Residue Substitutions in a Nanobody Directed at a Monooxygenase-Family Protein

The target is an antibiotic biosynthesis monooxygenase family protein from Rhodospirillales; the sequence shown may be a single domain of it. The binder is a nanobody, a single antibody domain of 118 residues. Structures and outcomes alike are computed, not measured: every statement about binding is a prediction resting on how a model judges the interface, and whether any design binds in reality is unknown. Numbering runs sequentially along each chain and follows no antibody scheme.

Target sequence: MAIARIWSCRADPKDPDAYPRHFRDKVLPELDTIPGFLGAMLMRRDLDGAIEYTVLTRWVSLDVIRRFTGRDVNAAVVHPDIAVALIDYDQTVTHSEIVEKVWSSR

Starting binder sequence: QVQLVESGGGLVQPGGSLRLSCVASGFTVSTSFMNWFRQAPGKEREFVAGVIGDSGSTYYADSVKGRFTVSRDDAKNTVYLQMNSLKPEDTGVYYCKRLDLKRFDVLWGQGTQVTVSS

Computed backbone of the complex, before any changes:
Amino acid sequence: MAIARIWSCRADPKDPDAYPRHFRDKVLPELDTIPGFLGAMLMRRDLDGAIEYTVLTRWVSLDVIRRFTGRDVNAAVVHPDIAVALIDYDQTVTHSEIVEKVWSSR
Amino acid sequence: QVQLVESGGGLVQPGGSLRLSCVASGFTVSTSFMNWFRQAPGKEREFVAGVIGDSGSTYYADSVKGRFTVSRDDAKNTVYLQMNSLKPEDTGVYYCKRLDLKRFDVLWGQGTQVTVSS
């Protein structure tokens, strides 16, 4: 079963594009070098005094994720250069088995 | 139907060159992340080179930098891998991969064999 890996951070509203730019230019290309990476979704929610970004990545298996993350598969992998630009971020991630994936042809 | 078809593999001597093609149908390569991977016998697939659909930026595995060039011809909906200064270590099946961000999925081609041998 494919796996969803979910992580969130809070960004400074004064620099709302910092994380999306980092995601497109750095995170996504790195993940796409891994054969079992299946895709990603970057989501935004506005909070009081912060922007919450949530990244959902899709993978063929936990074993593939472990090769990317190392032994502690639940530890977040956050580049130091973006970490200093964020208000905070999740130190751990969640993994869920994807039971159903549906795509409309319309 | 969405398809990727690789071609251009073959037998070549060390130091030689090959150009691989990946012809896409059913989607536009310029709107996708397109990568080349390779798999040697008894080993796992490994990343070789890629091109980002939006920006056209290219990126390479350290083992091929300076020898391989990935490029794209949007009119032909085709991604190329120019392989120069080939080494026996480059031997393997070369796969084209598409990352579909809209459908949250990937597509692999069937592969083309590259053999570097004297």

The target site combines three kinds of surface. Helical residues R24, L28, P29, D32, T33 and R67 supply a greasy patch flanked by charge. Strand residues L38, G39, A40, M41, L56 and R58 form a mostly apolar face with exposed backbone. Loop residues I34, P35, F37, K101 and W103 complete it. In the starting model, binder CDR1 (F33, N35) and CDR2 (I52, Y59) lie over the helical part, while CDR3 (K97 to V106) runs from target D32 to the strands. Framework residues F37, E44, F47 and W108 of the binder add contacts at the edge.

Each trial below modifies the parent, meaning the best design so far, and a substitution is carried forward only if the prediction improves.

1. If the parent is edited by L99→N + D105→V, it is predicted to bind the target far less strongly, and the parent stands. Both positions are in CDR3. L99 packs against target D32 and F37, while D105 forms a salt bridge with target R58 and a backbone-to-backbone hydrogen bond with target L38. Neither replacement settles into a position clear enough to read. Valine carries no charge to pair with R58, which may contribute, but the two effects cannot be separated.

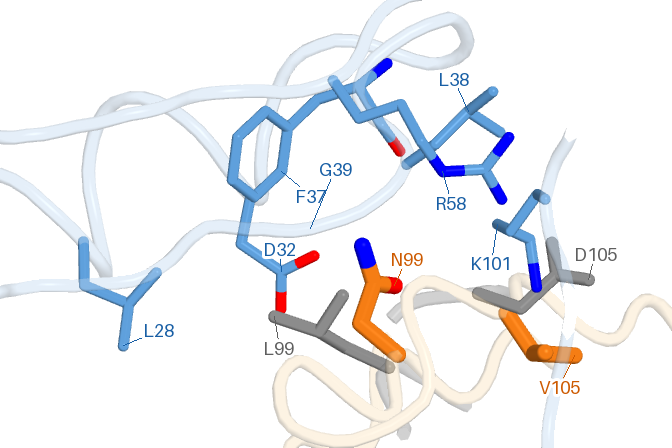
Close-up of L99→N + D105→V, the variant laid onto the parent's pose, with old side chains gray, new ones orange and target residues, among them D32, F37, L38 and R58, blue. Here and below, any dashes link polar atoms that lie close in one sampled model; the discussion ignores those that don't recur across predictions.

2. With Y59→D + R103→G in place, the target is predicted to be engaged worse than by the parent, which is retained. In CDR2, Y59 packs on target P29 and T33; D59 only grazes T33. In CDR3, R103 packs on target W103 and its backbone bonds to target K101; G103 instead makes a backbone-to-backbone hydrogen bond with target A40. Glycine has no side chain with which to cover W103, a plausible part of the loss.

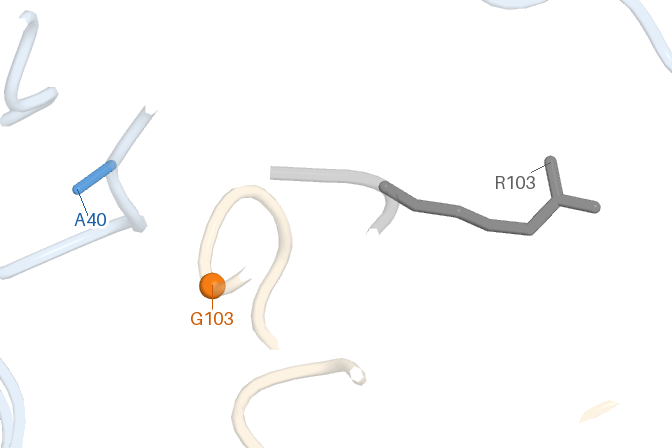
Close-up of R103→G, the old binder laid onto the new pose, with target residue A40.

3. Predicted effect of L99→F + D105→E: much poorer binding, so neither substitution is kept. The parent's L99 contacts target D32 and F37, and its D105 pairs with target R58. The model places neither F99 nor E105 with any assurance. Glutamate preserves the negative charge but is longer than aspartate, so size as well as charge may matter at 105; the bulkier phenylalanine at 99 could equally be responsible.

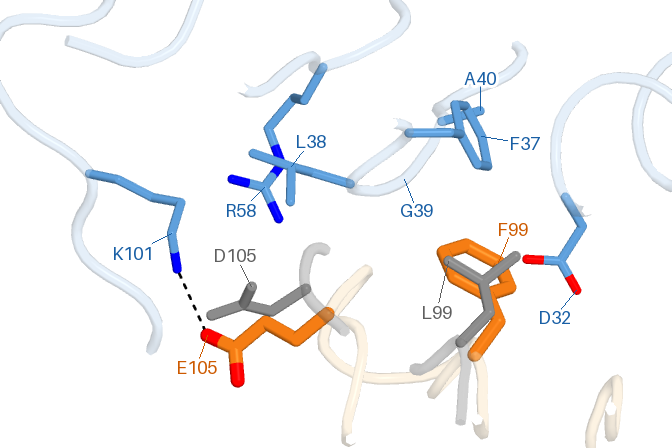
Close-up of L99→F + D105→E, with target residues including D32, F37, L38 and R58.

4. If the parent is edited by R103→S + F104→Y, weaker binding is predicted, and the parent is unchanged. F104 spreads over target G39, A40, L56, R58 and K101. Y104 shifts to target F23, L28, A40, M41 and L42, with a backbone-to-backbone hydrogen bond to A40. S103 merely brushes A40, and the backbone bond between D105 and target L38 disappears. The short serine cannot replace arginine's contact with target W103, which may outweigh the new packing.

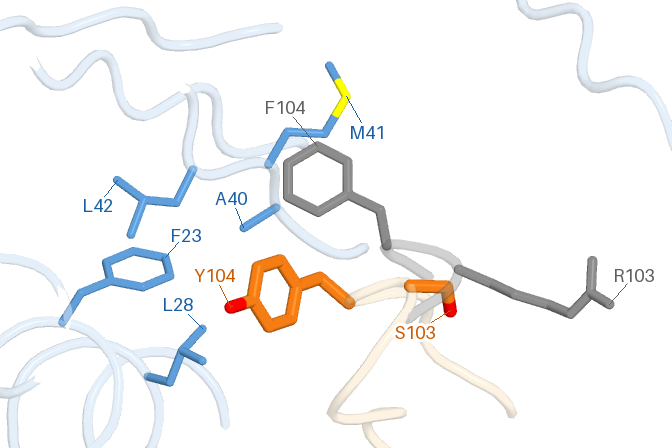
Close-up of F104→Y + R103→S, the old binder laid onto the new pose, with target residues F23, L28, A40, M41 and L42.

5. With Y59→R + L99→V in place, the model expects the target to be engaged worse than by the parent, and both substitutions are dropped. Y59 covers target P29 and T33, and L99 covers target D32 and F37. Neither new side chain has a dependable modelled position, so the contacts do not account for the result. A charged arginine may be a poor match for apolar P29, though valine's effect is entangled with it.

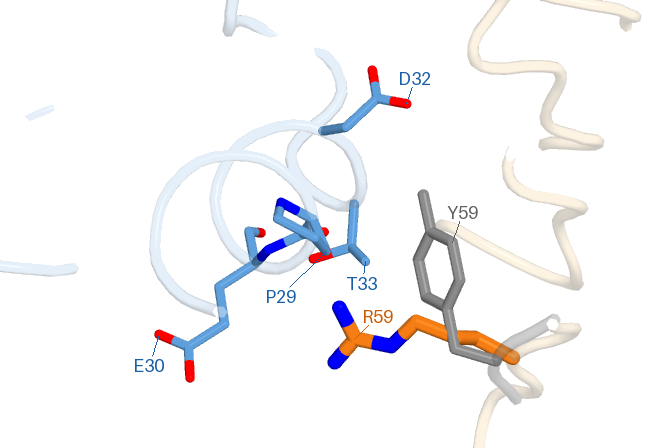
Close-up of Y59→R, with target residues P29, E30, D32 and T33.

6. Prediction for F33→I + F104→S: binding about the same as the parent's, which therefore remains in place. In CDR1, I33 keeps the packing of F33 on target L28 and P29. In CDR3, S104 surrenders the broad packing of F104 but bonds to the backbone of target A40, while its own backbone still bonds to target R58. The contacts of R103 with target W103 and of D105 with target L38 are lost. On contacts alone a penalty would be expected; why none appears is unexplained.

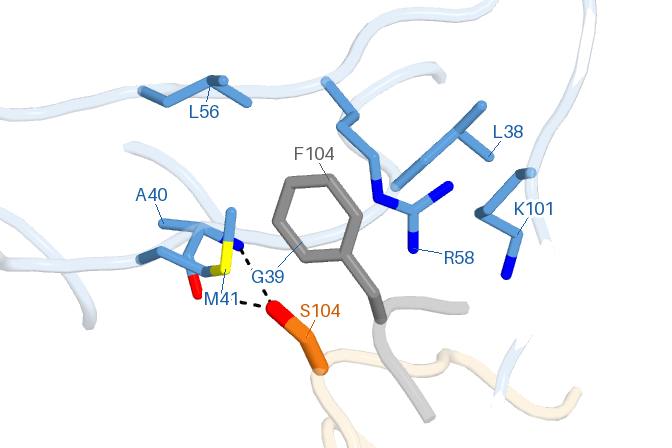
Close-up of F104→S, with target residues including G39, A40, L56, R58 and K101.

7. If the parent is edited by D54→G + K102→S, it is predicted to bind the target more strongly, and both substitutions are carried forward into a new parent. D54, in CDR2, has no lasting contact with the target, and neither does G54. K102, in CDR3, only skims target W103, as does S102. The pair removes one negative and one positive charge, but the contacts do not explain the gain, nor show which substitution supplies it.

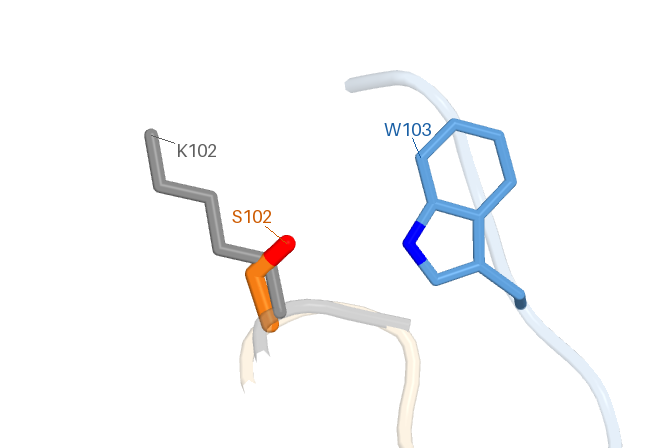
Close-up of K102→S, with target residue W103.

8. With N35→H + L99→R in place, the target is predicted to be engaged far worse than by the parent, which is kept. N35, in CDR1, hydrogen-bonds to the side chain and backbone of target D32; H35 only packs against that residue. R99 gains a salt bridge with D32 but gives up the packing of L99 on target F37. Here charge pairing apparently does not compensate for the lost hydrogen bonds and apolar contact.

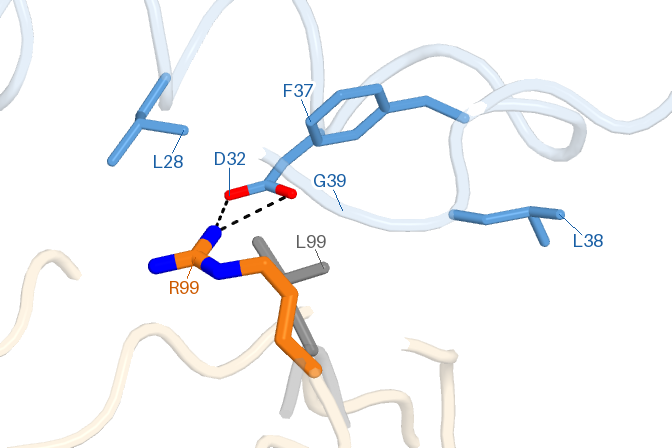
Close-up of L99→R, with target residues L28, D32, F37, L38 and G39.

9. Predicted effect of F33→R + L101→A: poorer binding, and neither substitution is adopted. R33 still packs on target L28 and adds a salt bridge with target D32, but loses P29. N35 no longer hydrogen-bonds to D32, although Y59 now does. In CDR3, L101 packs on target L28, whereas A101 has no steady contact. Alanine is probably too small to fill that space, though the rearrangement around D32 may matter as much.

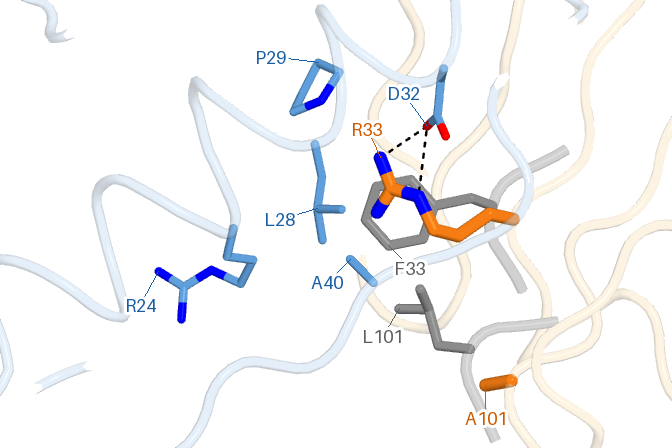
Close-up of F33→R + L101→A, with target residues R24, L28, P29, D32 and A40.

10. If the parent is edited by Y59→K + L99→I, weaker binding is predicted, and the parent persists. K59 holds on to target T33 but not P29. I99 reproduces the packing of L99 on target D32 and F37. Elsewhere, K97 moves its hydrogen bond from the backbone of target D32 to that of F37, and D105 gains a salt bridge with target K101. A charged lysine may suit the surface near P29 poorly; the preserved contacts at 99 offer no explanation.

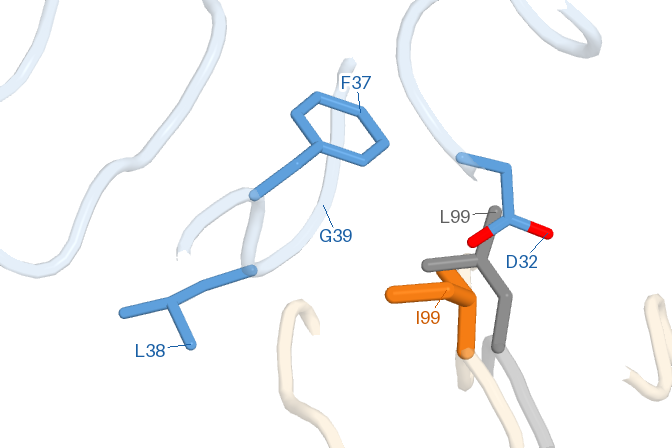
Close-up of L99→I, with target residues D32, F37, L38 and G39.

11. With F33→M + V106→L in place, the target is predicted to be engaged far worse than by the parent, which is retained. F33 packs on target L28 and P29, and V106, at the end of CDR3, packs on target L38. Neither M33 nor L106 can be placed reliably, so no contact explains the drop. Leucine's greater size at 106 might be hard to accommodate, but methionine could also be at fault.

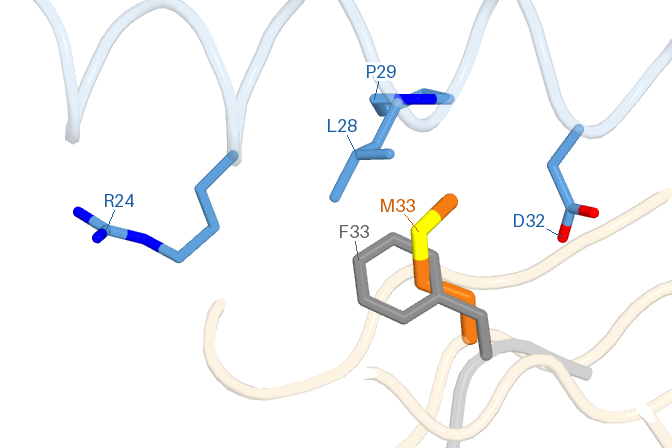
Close-up of F33→M, with target residues R24, L28, P29 and D32.

12. Prediction for Y59→H + F104→L: improved binding, with both substitutions carried forward into a new parent. H59 touches target P29 and T33 only lightly, less than Y59 did. L104 keeps target G39 and A40, gives up packing on L56 and R58, and gains M41 and W103; its backbone still bonds to R58. The aliphatic contact with M41 may help, but the benefit cannot be assigned to either substitution.

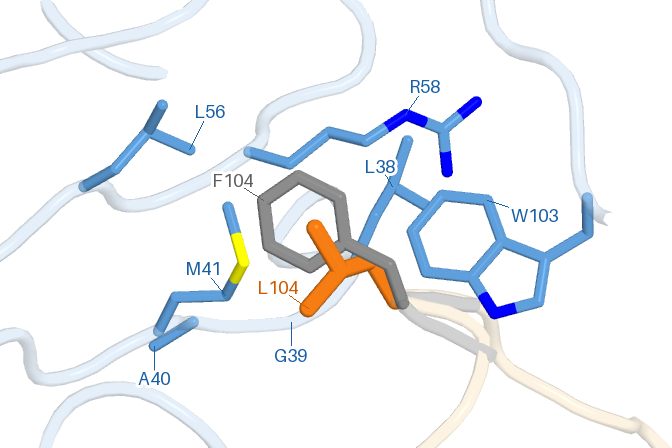
Close-up of F104→L, with target residues including G39, A40, M41, L56, R58 and W103.

13. If the parent is edited by R103→M + L104→I, it is predicted to bind the target far less strongly, and the parent stays. M103 turns to target A40 and M41, abandoning W103 and the backbone bond to K101. I104 only grazes target R58, K101 and W103, where L104 packed firmly. D105 also loses its backbone bond to target L38. Isoleucine is as apolar as leucine but differently branched, so shape may matter at 104.

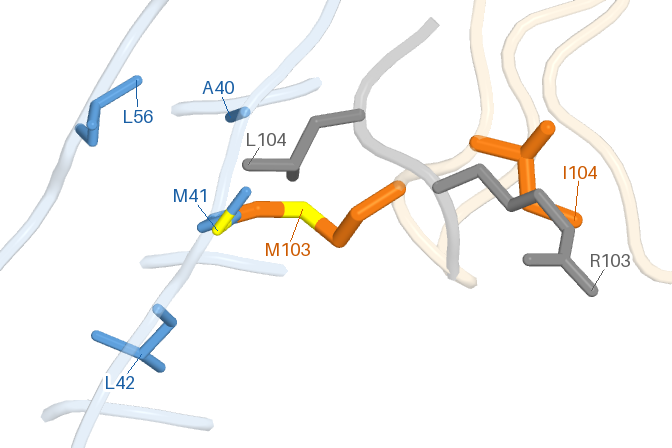
Close-up of L104→I + R103→M, the old binder laid onto the new pose, with target residues A40, M41, L42 and L56.

14. With L99→V + L104→F in place, the model expects the target to be engaged far worse than by the parent, which is unchanged. In this parent, L99 reaches target L28 as well as D32 and F37, and L104 packs on target G39, A40, M41 and W103. Neither V99 nor the restored F104 has a trustworthy position. Valine is shorter than leucine and may reach less of that surface, though F104 could also contribute.

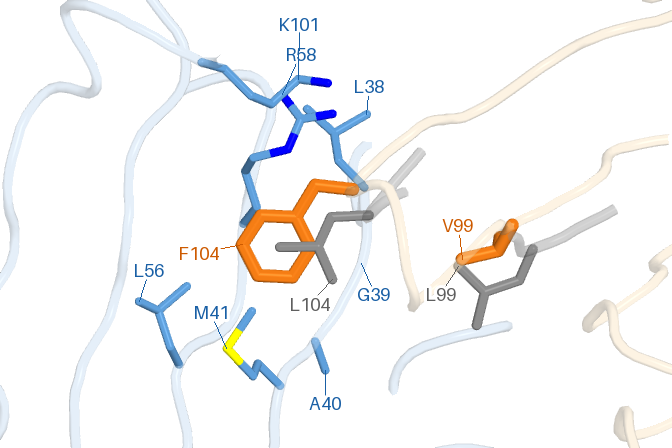
Close-up of L104→F + L99→V, with target residues including G39, A40, M41, L56 and R58.

15. Predicted effect of K97→R + L101→V: poorer binding, so the parent holds. R97 keeps the salt bridge with target D32 and hydrogen-bonds to the backbone of D32 and I34. V101, however, loses target L28 and barely meets A40. Nearby, F33 leaves target P29, and N35 loses its bond to the backbone of D32. Since the charge at 97 is preserved, the shorter side chain at 101 is a reasonable suspect, not a proven one.

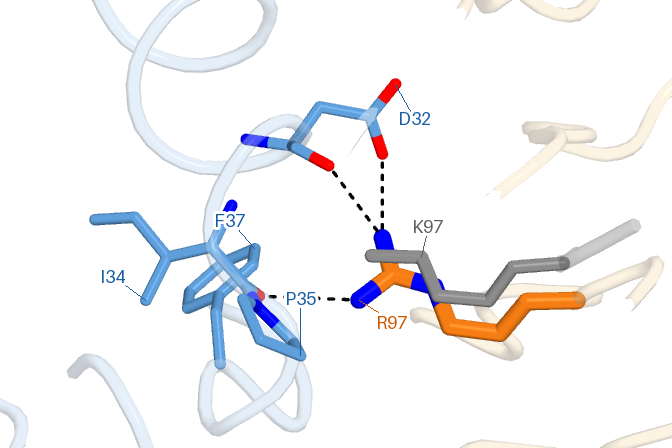
Close-up of K97→R, with target residues D32, I34, P35 and F37.

16. If the parent is edited by L104→F + V106→A, weaker binding is predicted, and neither substitution is kept. F104 packs widely, on target G39, A40, L56, T57, R58 and W103, but not M41. A106 still packs on target L38 and adds a backbone-to-backbone hydrogen bond there. Against this, the backbone bonds of R103 to target K101 and of D105 to L38 vanish. Those losses may outweigh the wider packing.

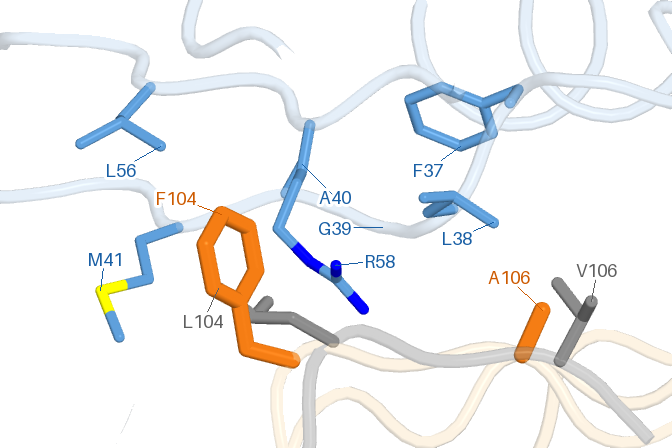
Close-up of L104→F + V106→A, with target residues including L38, G39, A40, L56 and R58.

17. With S102→N + D105→M in place, the target is predicted to be engaged far worse than by the parent, which remains. The backbone of S102 bonds to target W103; N102 only brushes it. M105 lightly touches target L38 and K101, in place of the salt bridge with R58 and the backbone bond to L38. Uncharged methionine cannot pair with R58, a likely contributor, although N102 is changed at the same time.

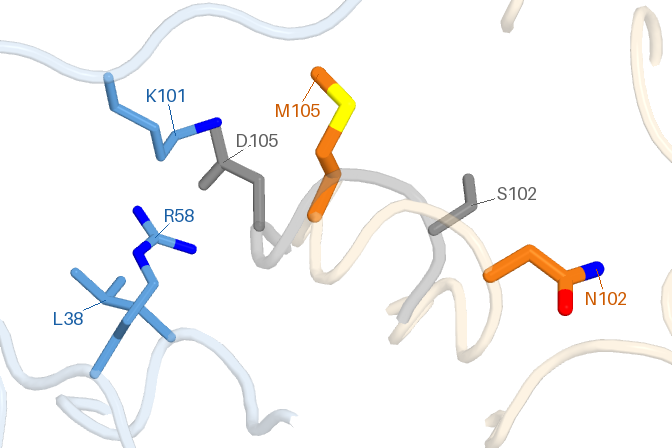
Close-up of D105→M + S102→N, with target residues L38, R58 and K101.

18. Prediction for L99→M + D105→T: much poorer binding, and the parent is left as it was. L99 packs on target L28, D32 and F37, and D105 holds target R58 and L38. Neither M99 nor T105 is modelled with a usable position. Threonine is uncharged and cannot form the salt bridge with R58, which may explain part of the loss; methionine's share is unresolved.

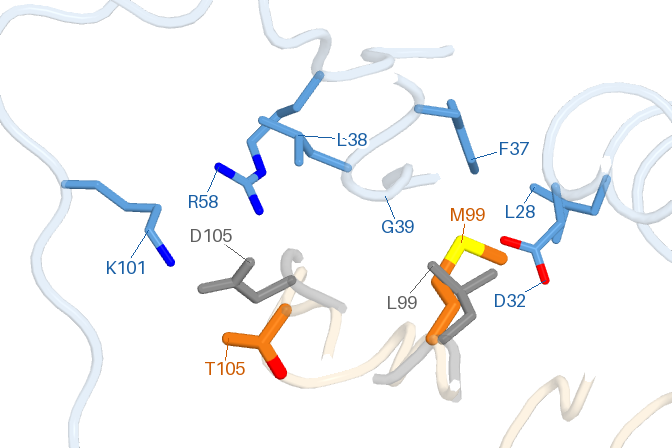
Close-up of L99→M + D105→T, with target residues including L28, D32, F37, L38 and R58.

The overall best is therefore the parent established in trial 12, which carries D54→G, K102→S, Y59→H and F104→L. It is predicted to bind far better than the starting design, with moderate confidence in its modelled interface.

Final binder sequence: QVQLVESGGGLVQPGGSLRLSCVASGFTVSTSFMNWFRQAPGKEREFVAGVIGGSGSTHYADSVKGRFTVSRDDAKNTVYLQMNSLKPEDTGVYYCKRLDLSRLDVLWGQGTQVTVSS

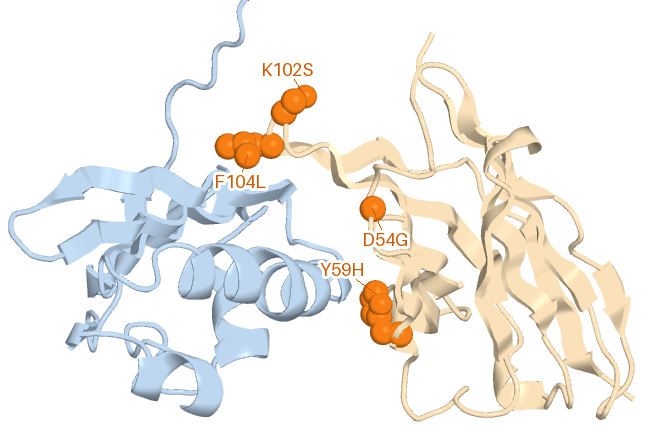
The whole final complex, target pale blue and binder pale orange, with the side chains that differ from the start shown as orange spheres.

What this target wants from a binder, as far as the predictions go, is an apolar core held in place by a few well-matched polar contacts. They favor leucine at 99, against target L28, D32 and F37: every replacement tried there, whether polar, charged, aromatic or aliphatic, falls in a losing pair. They favor aspartate at 105, facing target R58 and L38, since valine, glutamate, methionine and threonine all accompany large losses. Leucine at 101 is preferred to the smaller alanine and valine for covering target L28, and arginine at 103 to glycine, serine and methionine, all of which forfeit target W103. At 104, leucine is the best choice seen, ahead of phenylalanine, tyrosine and isoleucine, although serine is tolerated in one pairing.

Around target D32, the predictions favor keeping N35 and K97, each replaced only once. Position 33 accepts isoleucine in one neutral pair, while arginine and methionine there accompany losses. Valine at 106 is better left alone than enlarged or trimmed. At 59, histidine appears in a winning pair and the charged aspartate, arginine and lysine in losing ones, so a full charge beside target P29 is best avoided. Glycine at 54 and serine at 102 are favored together, for reasons the contacts do not reveal. Because every trial changes two residues at once, these preferences remain provisional until each substitution is tested alone.